Limonene-1,2-epoxide hydrolase, here from Pseudomonadota, is an enzyme that opens an epoxide ring with water. The site considered was a surface of helices and adjoining loops, mixing nonpolar patches with polar side chains and exposed backbone.

The target sequence, which may represent a single domain, was: MSLIEAFNANDLDAITDHFTDTSVYHNIPMEAVTGAAAIREALNGFLGMSTAIDWVLVHIAEGEDGAVLTERVDRFEINGKWLELPVMGTFEVSGGKIQAWRDYFDLNQFQSQLA

The starting design, a minibinder of 81 residues, was: GDFEGMSKEEIKKAIKKVMKKVLKKAKKLKKKTDDDKDKKFLSKAEKQAEHFYKVADNPAVRQYILMFLLMLLRILNNDFQ

Predicted starting complex, target first:
Amino acid sequence: MSLIEAFNANDLDAITDHFTDTSVYHNIPMEAVTGAAAIREALNGFLGMSTAIDWVLVHIAEGEDGAVLTERVDRFEINGKWLELPVMGTFEVSGGKIQAWRDYFDLNQFQSQLA
Amino acid sequence: GDFEGMSKEEIKKAIKKVMKKVLKKAKKLKKKTDDDKDKKFLSKAEKQAEHFYKVADNPAVRQYILMFLLMLLRILNNDFQ
Repeated sequence: MSLIEAFNANDLDAITDHFTDTSVYHNIPMEAVTGAAAIREALNGFLGMSTAIDWVLVHIAEGEDGAVLTERVDRFEINGKWLELPVMGTFEVSGGKIQAWRDYFDLNQFQSQLA
Repeated sequence: GDFEGMSKEEIKKAIKKVMKKVLKKAKKLKKKTDDDKDKKFLSKAEKQAEHFYKVADNPAVRQYILMFLLMLLRILNNDFQ
């Protein structure tokens, strides 16, 4: 199951399986998080109150070194209300696992939708 | 955001304070509603707030936990008015 498919299934276990204890998840406006267990807790905050996830892949490219570059609109349904966040994200994959994931987005844009 | 410039000790204290506000607000709202969907969401918010406080001993996720607790409190204050 791909990472985006696991997110759209709202399946935290399937998502967590993409990471190892050395993986780094970095939402650029926030601190980096290292290790599958800590990454799971960070992701649980985004997903745990969501009733539906709809991450829309707009563009995808792969570099010569195998890095995956994405443009997405990440959509979350919380308490009957859809939130949308435009994101540019990079993924560095090795051994079938994500070693580094960086997401670039406007944190204020995300937080302002919660009101 | 509210997290910029805060020490680890300030973040830890803020987590406890916001978690208590989430629990108090969710409990109050649960007493006032007969809607089963609202009750389910509010109970989930209580469980999530308690869970966030338990895992806040891990400094790697403290900033995320404070953000998530503030998110919950904002939802409870604004979407159940």

All structures and all effects on binding were computed, and none was measured. At the outset, the binder's second helix lay along the target's Glu41 to Met49, while its third reached Met30, Phe46 and Leu114. Substitutions always refer to the binder, and each step modified the best design so far.

The predicted affinity of the F52M and Y64H variant came out ahead of the starting design. His64 kept the tyrosine's hydrogen bond to the target's Asn27 and its contacts with Met30 and Ala42, but gave up those with Glu31, Val33 and Phe46. Met52 only grazed the target. The binder's Lys8 gained a salt bridge to Glu31, so the smaller side chains may have allowed better seating. Both were carried forward.

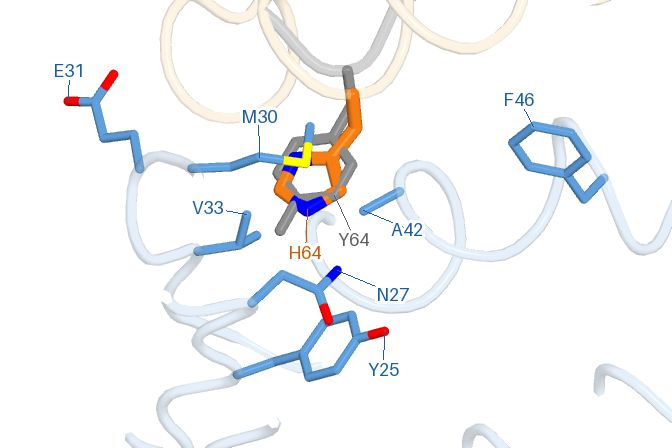
Y64H near the target's Asn27, Met30 and Ala42, with the old side chain gray, the new one orange and target residues blue. Each close-up shows one of several predicted models, with close polar atoms joined by dashes; a bond that most other predictions lack is treated as absent in the text.

With E4F and M71T made, recognition of the target was predicted to improve. Position 4 made no lasting contact before or after. Thr71 retained the target's Phe46 and Leu114 while releasing Phe110 and Gln111. The binder's Gly1 now formed backbone hydrogen bonds with Ile28, Met30 and Glu31, and this anchoring of the N-terminus plausibly explained the gain. Both substitutions were kept.

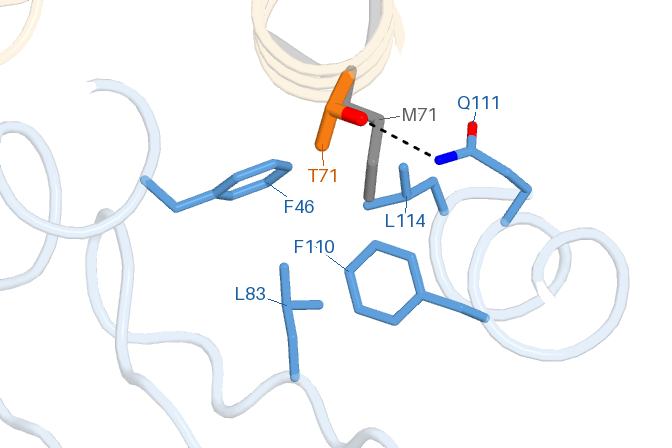
M71T beside the target's Phe46, Phe110, Gln111 and Leu114.

The computed effect of M52T and Q63Y on binding was strongly detrimental. Gln63 had touched the target's Met30 and hydrogen-bonded to the Glu31 backbone, whereas the tyrosine merely lay against Glu31. Thr52 scarcely reached the target's Gly45. The binder's Gly1 also lost its backbone bonds, suggesting a disturbance along this target loop.

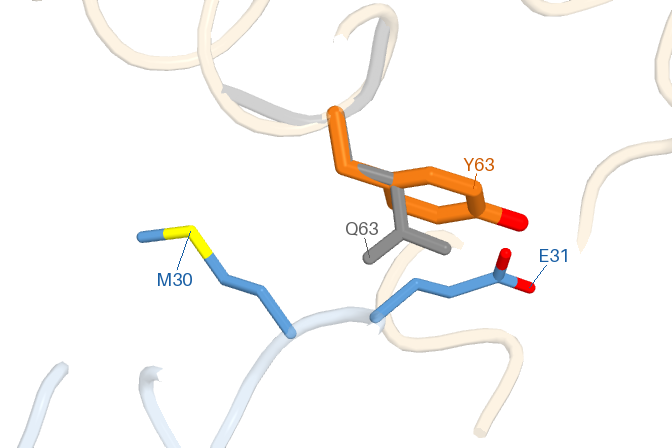
Q63Y beside the target's Met30 and Glu31.

The G1K, F41Y and Q63S substitutions greatly reduced predicted affinity. Tyr41 gained a hydrogen bond to the target's Met49 backbone but left Ile78, and Ser63 bonded to Glu31 but left Met30. Lys1 lost the glycine's backbone bonds, and the binder's Lys8 lost its salt bridge. The new polar contacts apparently did not repay these losses.

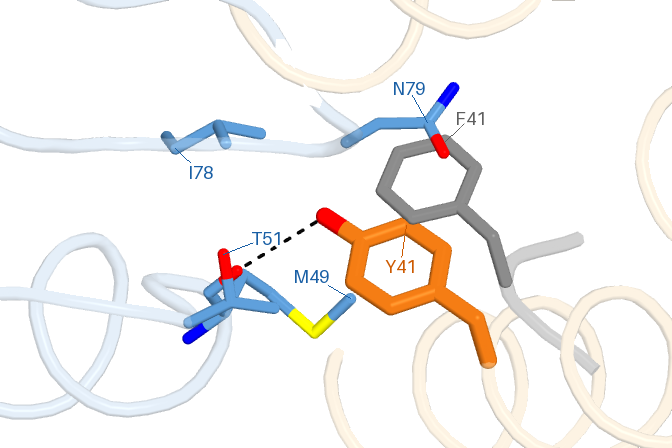
F41Y among the target's Met49, Thr51, Ile78 and Asn79.

F3H, F41Y and H64M appeared, in the model, to impair binding severely. The variant could not be placed reliably on the target, so its contacts offered no explanation. The binder residues replaced had all been engaged: Phe3 with Pro29, Leu107 and Asn108, Phe41 with Met49, Ile78 and Asn79, and His64 through its bond to Asn27.

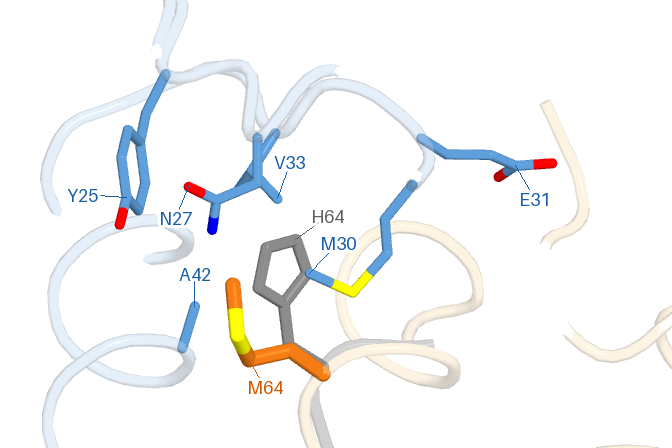
H64M with the target's Asn27, Met30 and Ala42.

Against the target, Q48M, V61I and M67L made for a better predicted binder. Met48 traded the glutamine's hydrogen bonds for packing along the target's Asn44, Gly45, Gly48 and Met49. Glycines leave a helix face open, which may suit a long, flexible, nonpolar side chain. Ile61 added Val33 to its contact with Ala38, and Leu67 exchanged Gln111 for Met30 and Phe46 while keeping Leu107. All three were adopted, their separate contributions unresolved.

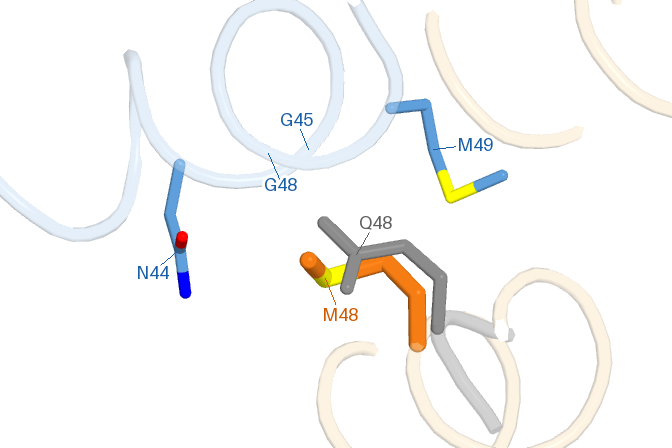
Q48M along the target's Asn44, Gly45, Gly48 and Met49.

The modelled affinity of the L72N and D79E variant fell far behind the best design so far. Both positions touched the target only lightly before and after, 72 at Met49 and 79 near Lys81. Elsewhere, the binder's Asp2 lost its backbone bond to Pro29 and Lys8 its salt bridge. Leu72 may have supported the binder's own helical packing, since local contacts explained little.

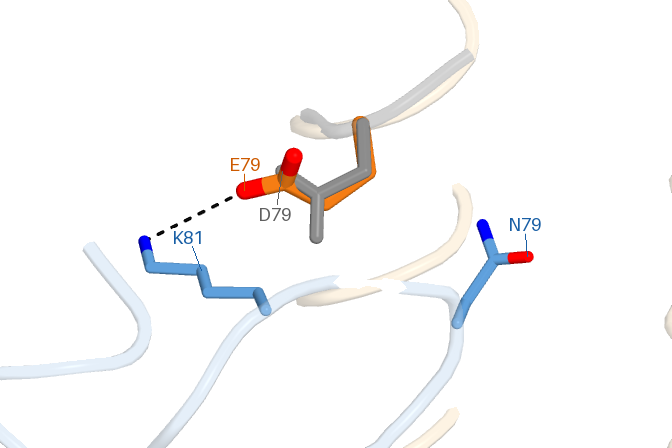
D79E near the target's Asn79 and Lys81.

Once G1H, M48K and L67Y were introduced, recognition was expected to deteriorate. Lys48 hydrogen-bonded to the target's Asn44, and Tyr67 to the Leu107 backbone, although it left Met30. His1 had no persistent contact, and the binder's Asp2 and Phe3 lost their backbone bonds to Pro29. Release of the N-terminus probably outweighed the additions.

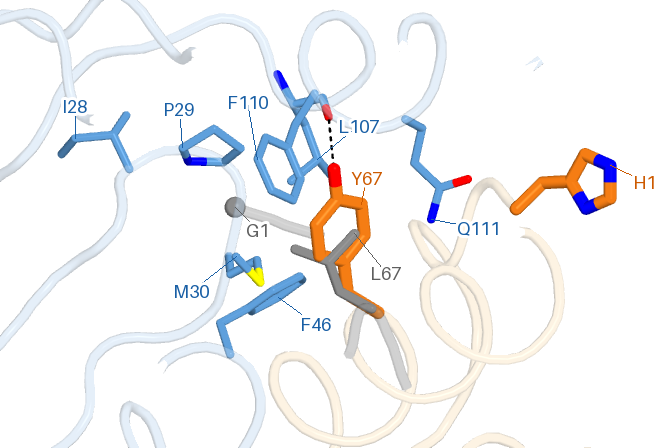
L67Y and G1H, with the target's Ile28, Pro29, Met30, Phe46 and Leu107.

The predicted effect of M52K and A60S was unfavorable. Lys52 replaced the methionine's contact with the target's Asn44 by a salt bridge and a backbone hydrogen bond to Glu41, while position 60 stayed marginal. The binder's Gly1 again lost its bonds. An exposed salt bridge often yields little, because both partners must shed water, and here it seemed insufficient compensation.

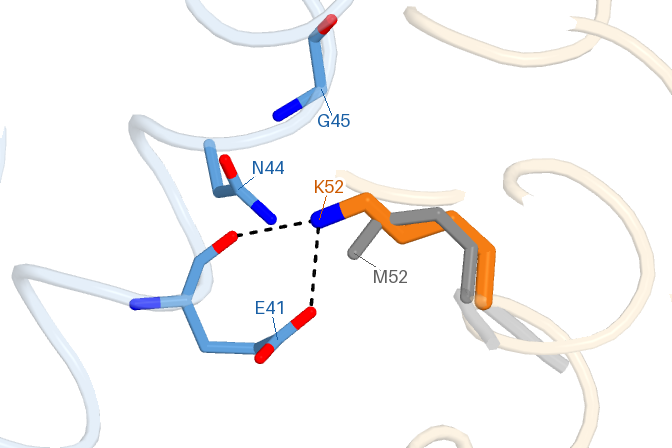
M52K near the target's Glu41, Asn44 and Gly45.

The I61L and D79E substitutions were roughly neutral for computed affinity and were not retained. Leu61 kept the target's Val33 and exchanged Ala38 for Glu41 and Ala42, suggesting that either aliphatic isomer fitted. Glu79 rested against the target's Lys81. Its apparent harmlessness here pointed to L72N as the likelier cause of the earlier loss.

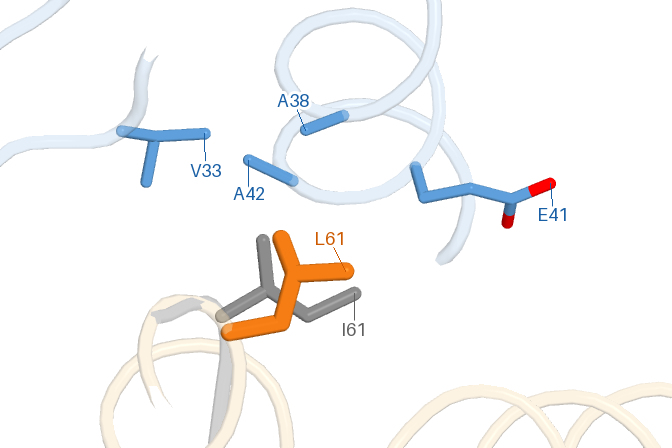
I61L among the target's Val33, Ala38, Glu41 and Ala42.

M52I and V55I appeared to weaken modelled binding. Ile52 only brushed the target helix where methionine had rested on Asn44, and Ile55 simply preserved the valine's contact with Glu41. The binder's His51 stopped packing against Glu41 and gained a hydrogen bond to Asn44. The branched isoleucine at 52 may have lacked the methionine's reach.

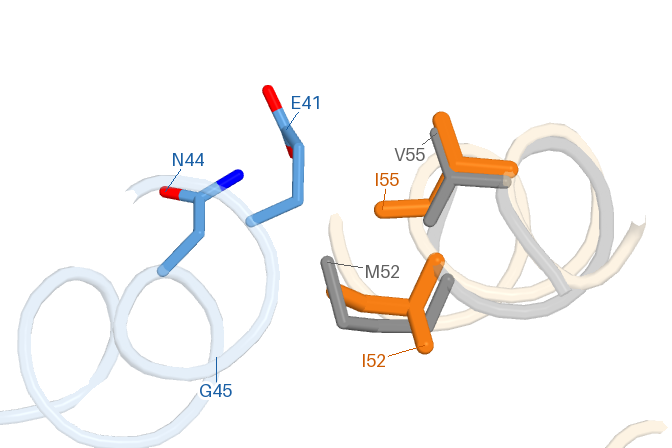
M52I and V55I facing the target's Glu41, Asn44 and Gly45.

D2W and K44L made for a much worse binder in the prediction. No trustworthy arrangement of the complex emerged, leaving the cause uncertain. The binder's Asp2 had paired its backbone with the target's Pro29. Its Lys44 had lain against Met49 and hydrogen-bonded to the Gly48 backbone, a bond that a leucine side chain cannot make.

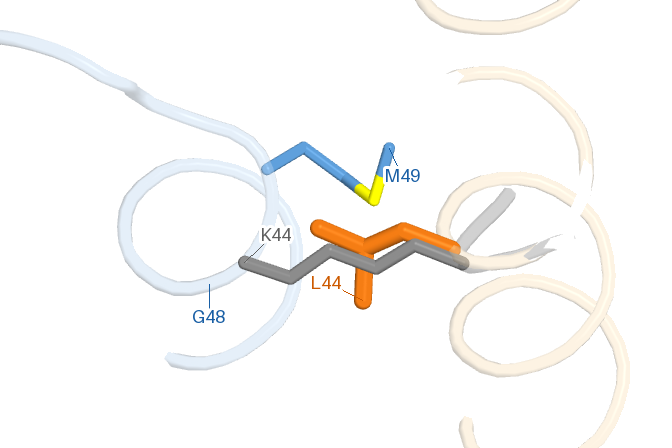
K44L near the target's Gly48 and Met49, with the variant laid onto the earlier design's pose.

The predicted affinity of the N58I and N78G variant came out about even, and the best design so far stood. Position 58 remained at the fringe of the target's Ala38. Gly78 gave up the asparagine's hydrogen bond to the Leu114 backbone, but the binder's Arg74 acquired one there, perhaps compensating.

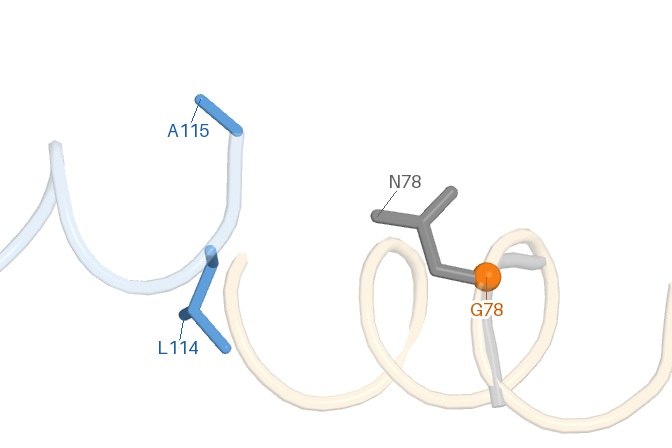
N78G beside the target's Leu114 and Ala115.

With F41L and F68M in place, recognition was predicted to deteriorate sharply. Leu41 lost the target's Met49 and Ile78 and hardly reached Asn79, while the binder's Lys44 also left Met49. Met68 kept the phenylalanine's partners, Gly45, Phe46 and Met49. Hydrophobicity alone seemed inadequate, and the breadth of an aromatic ring may have mattered at either position.

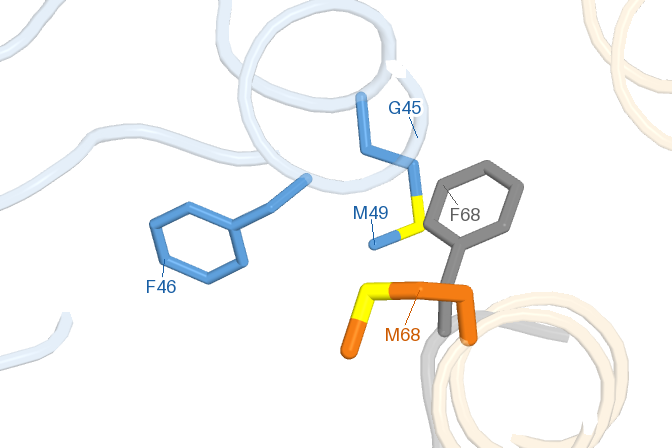
F68M against the target's Gly45, Phe46 and Met49.

The effect of G1F and F41N on modelled binding was detrimental. Phe1 found no stable partner, and the binder's Asp2 and Phe3 separated from the Pro29 backbone. Asn41 only skimmed the target's Met49 and Asn79. Lysine, histidine and phenylalanine at position 1 had each lost the glycine's bonds, suggesting that this close approach left little room for a side chain.

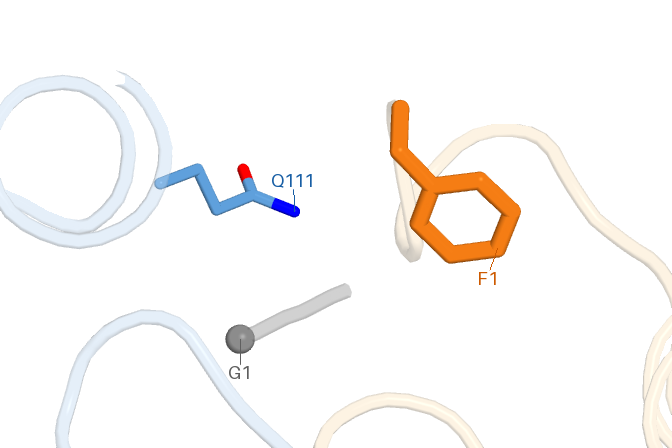
G1F with the target's Gln111, the old binder laid onto the new pose.

The I61T and F68Y substitutions markedly lowered predicted affinity. Thr61 held the target's Ala38 but lost Val33. Tyr68 kept the ring's contacts and added a hydrogen bond to the Ala42 backbone, yet the binder's Phe41 and Lys44 both left Met49. Accommodating the hydroxyl may have shifted the binder, although the threonine could also have been responsible.

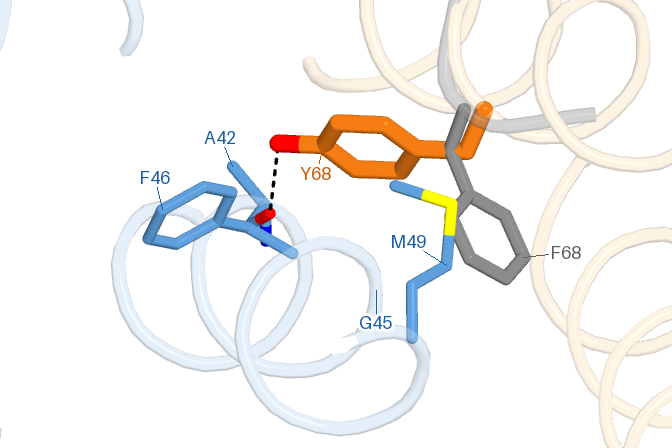
F68Y beside the target's Ala42, Gly45, Phe46 and Met49.

I61F and L67F appeared, by computation, to impair binding. Both rings broadened their contacts, Phe61 adding the target's Glu41 and Ala42, and Phe67 adding Phe110 and Gln111. However, the binder's Lys8 lost its salt bridge and His51 its packing against Glu41. The extra bulk may have displaced neighboring interactions.

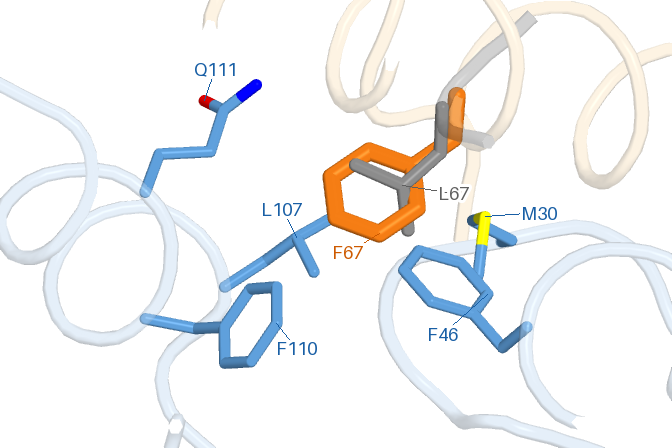
L67F among the target's Met30, Phe46, Leu107, Phe110 and Gln111.

Against the target, A45K, N58H and F68E made for a far poorer predicted binder. Lys45 and His58 lost even the light contacts of their predecessors. Glu68 hydrogen-bonded to the target's Phe46 backbone but placed a carboxylate against a nonpolar patch, probably at a high cost in desolvation. The binder's Phe41 also let go of Met49 and Ile78.

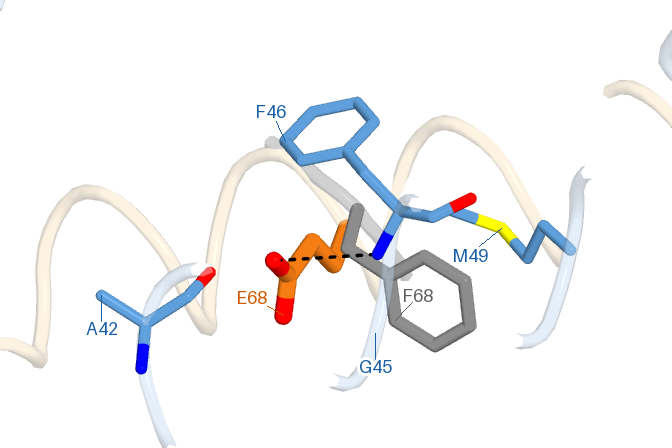
F68E against the target's Ala42, Gly45, Phe46 and Met49.

The computed affinity of the Q63A and L72A variant came out far behind. Ala63 retained only a trace of the glutamine's contact with the target's Met30, and Ala72 no longer reached Met49. The binder's Gly1 lost its backbone bonds, as it had in the Q63Y variant, so Gln63 may have helped to seat the N-terminus. Shortening Leu72 may also have loosened the binder's core.

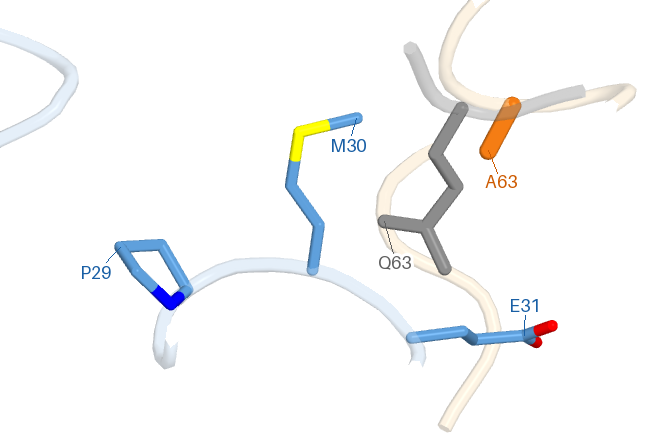
Q63A near the target's Pro29, Met30 and Glu31.

The best design overall was the one reached in the sixth step, carrying E4F, Q48M, F52M, V61I, Y64H, M67L and M71T. It was predicted to bind far better than the starting design, with a confidently modelled interface.

Its sequence was: GDFFGMSKEEIKKAIKKVMKKVLKKAKKLKKKTDDDKDKKFLSKAEKMAEHMYKVADNPAIRQHILLFLLTLLRILNNDFQ

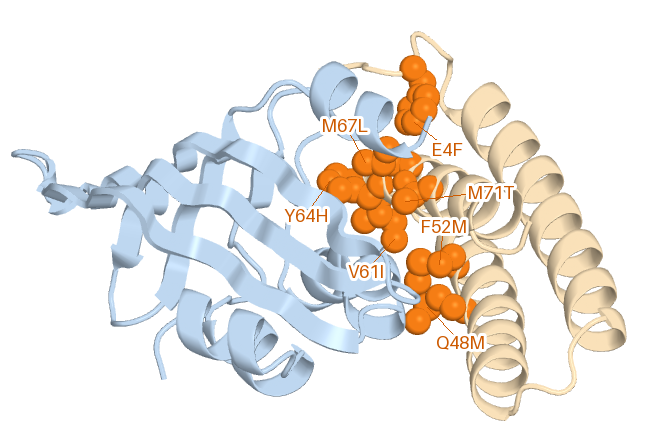
The whole final complex, with the target pale blue, the binder pale orange and the side chains that differ from the start shown as orange spheres.

Because substitutions were always made together, preferences at single positions remained inferences. Along the target's Ile28 to Glu31 loop, the predictions favored backbone pairing by the binder's Gly1, Asp2 and Phe3, supported by Lys8 at Glu31, Gln63 at Met30 and His64 at Asn27. Around the target's Gly45, Phe46 and Met49, they favored phenylalanine at binder positions 41 and 68, methionine at 48 and a hydrogen-bonding lysine at 44. Elsewhere on the binder, they favored methionine at 52, isoleucine or leucine at 61, leucine at 67 and 72, and a compact threonine at 71, while 58, 78 and 79 seemed tolerant.

The predictions disfavored a side chain at binder position 1, replacement of Gln63 or of either interface phenylalanine at 41 and 68, and aromatic bulk at 61 and 67 together. Added hydrogen bonds or salt bridges were also poor trades when they came at the expense of the N-terminal anchor or the packing around the target's Met49.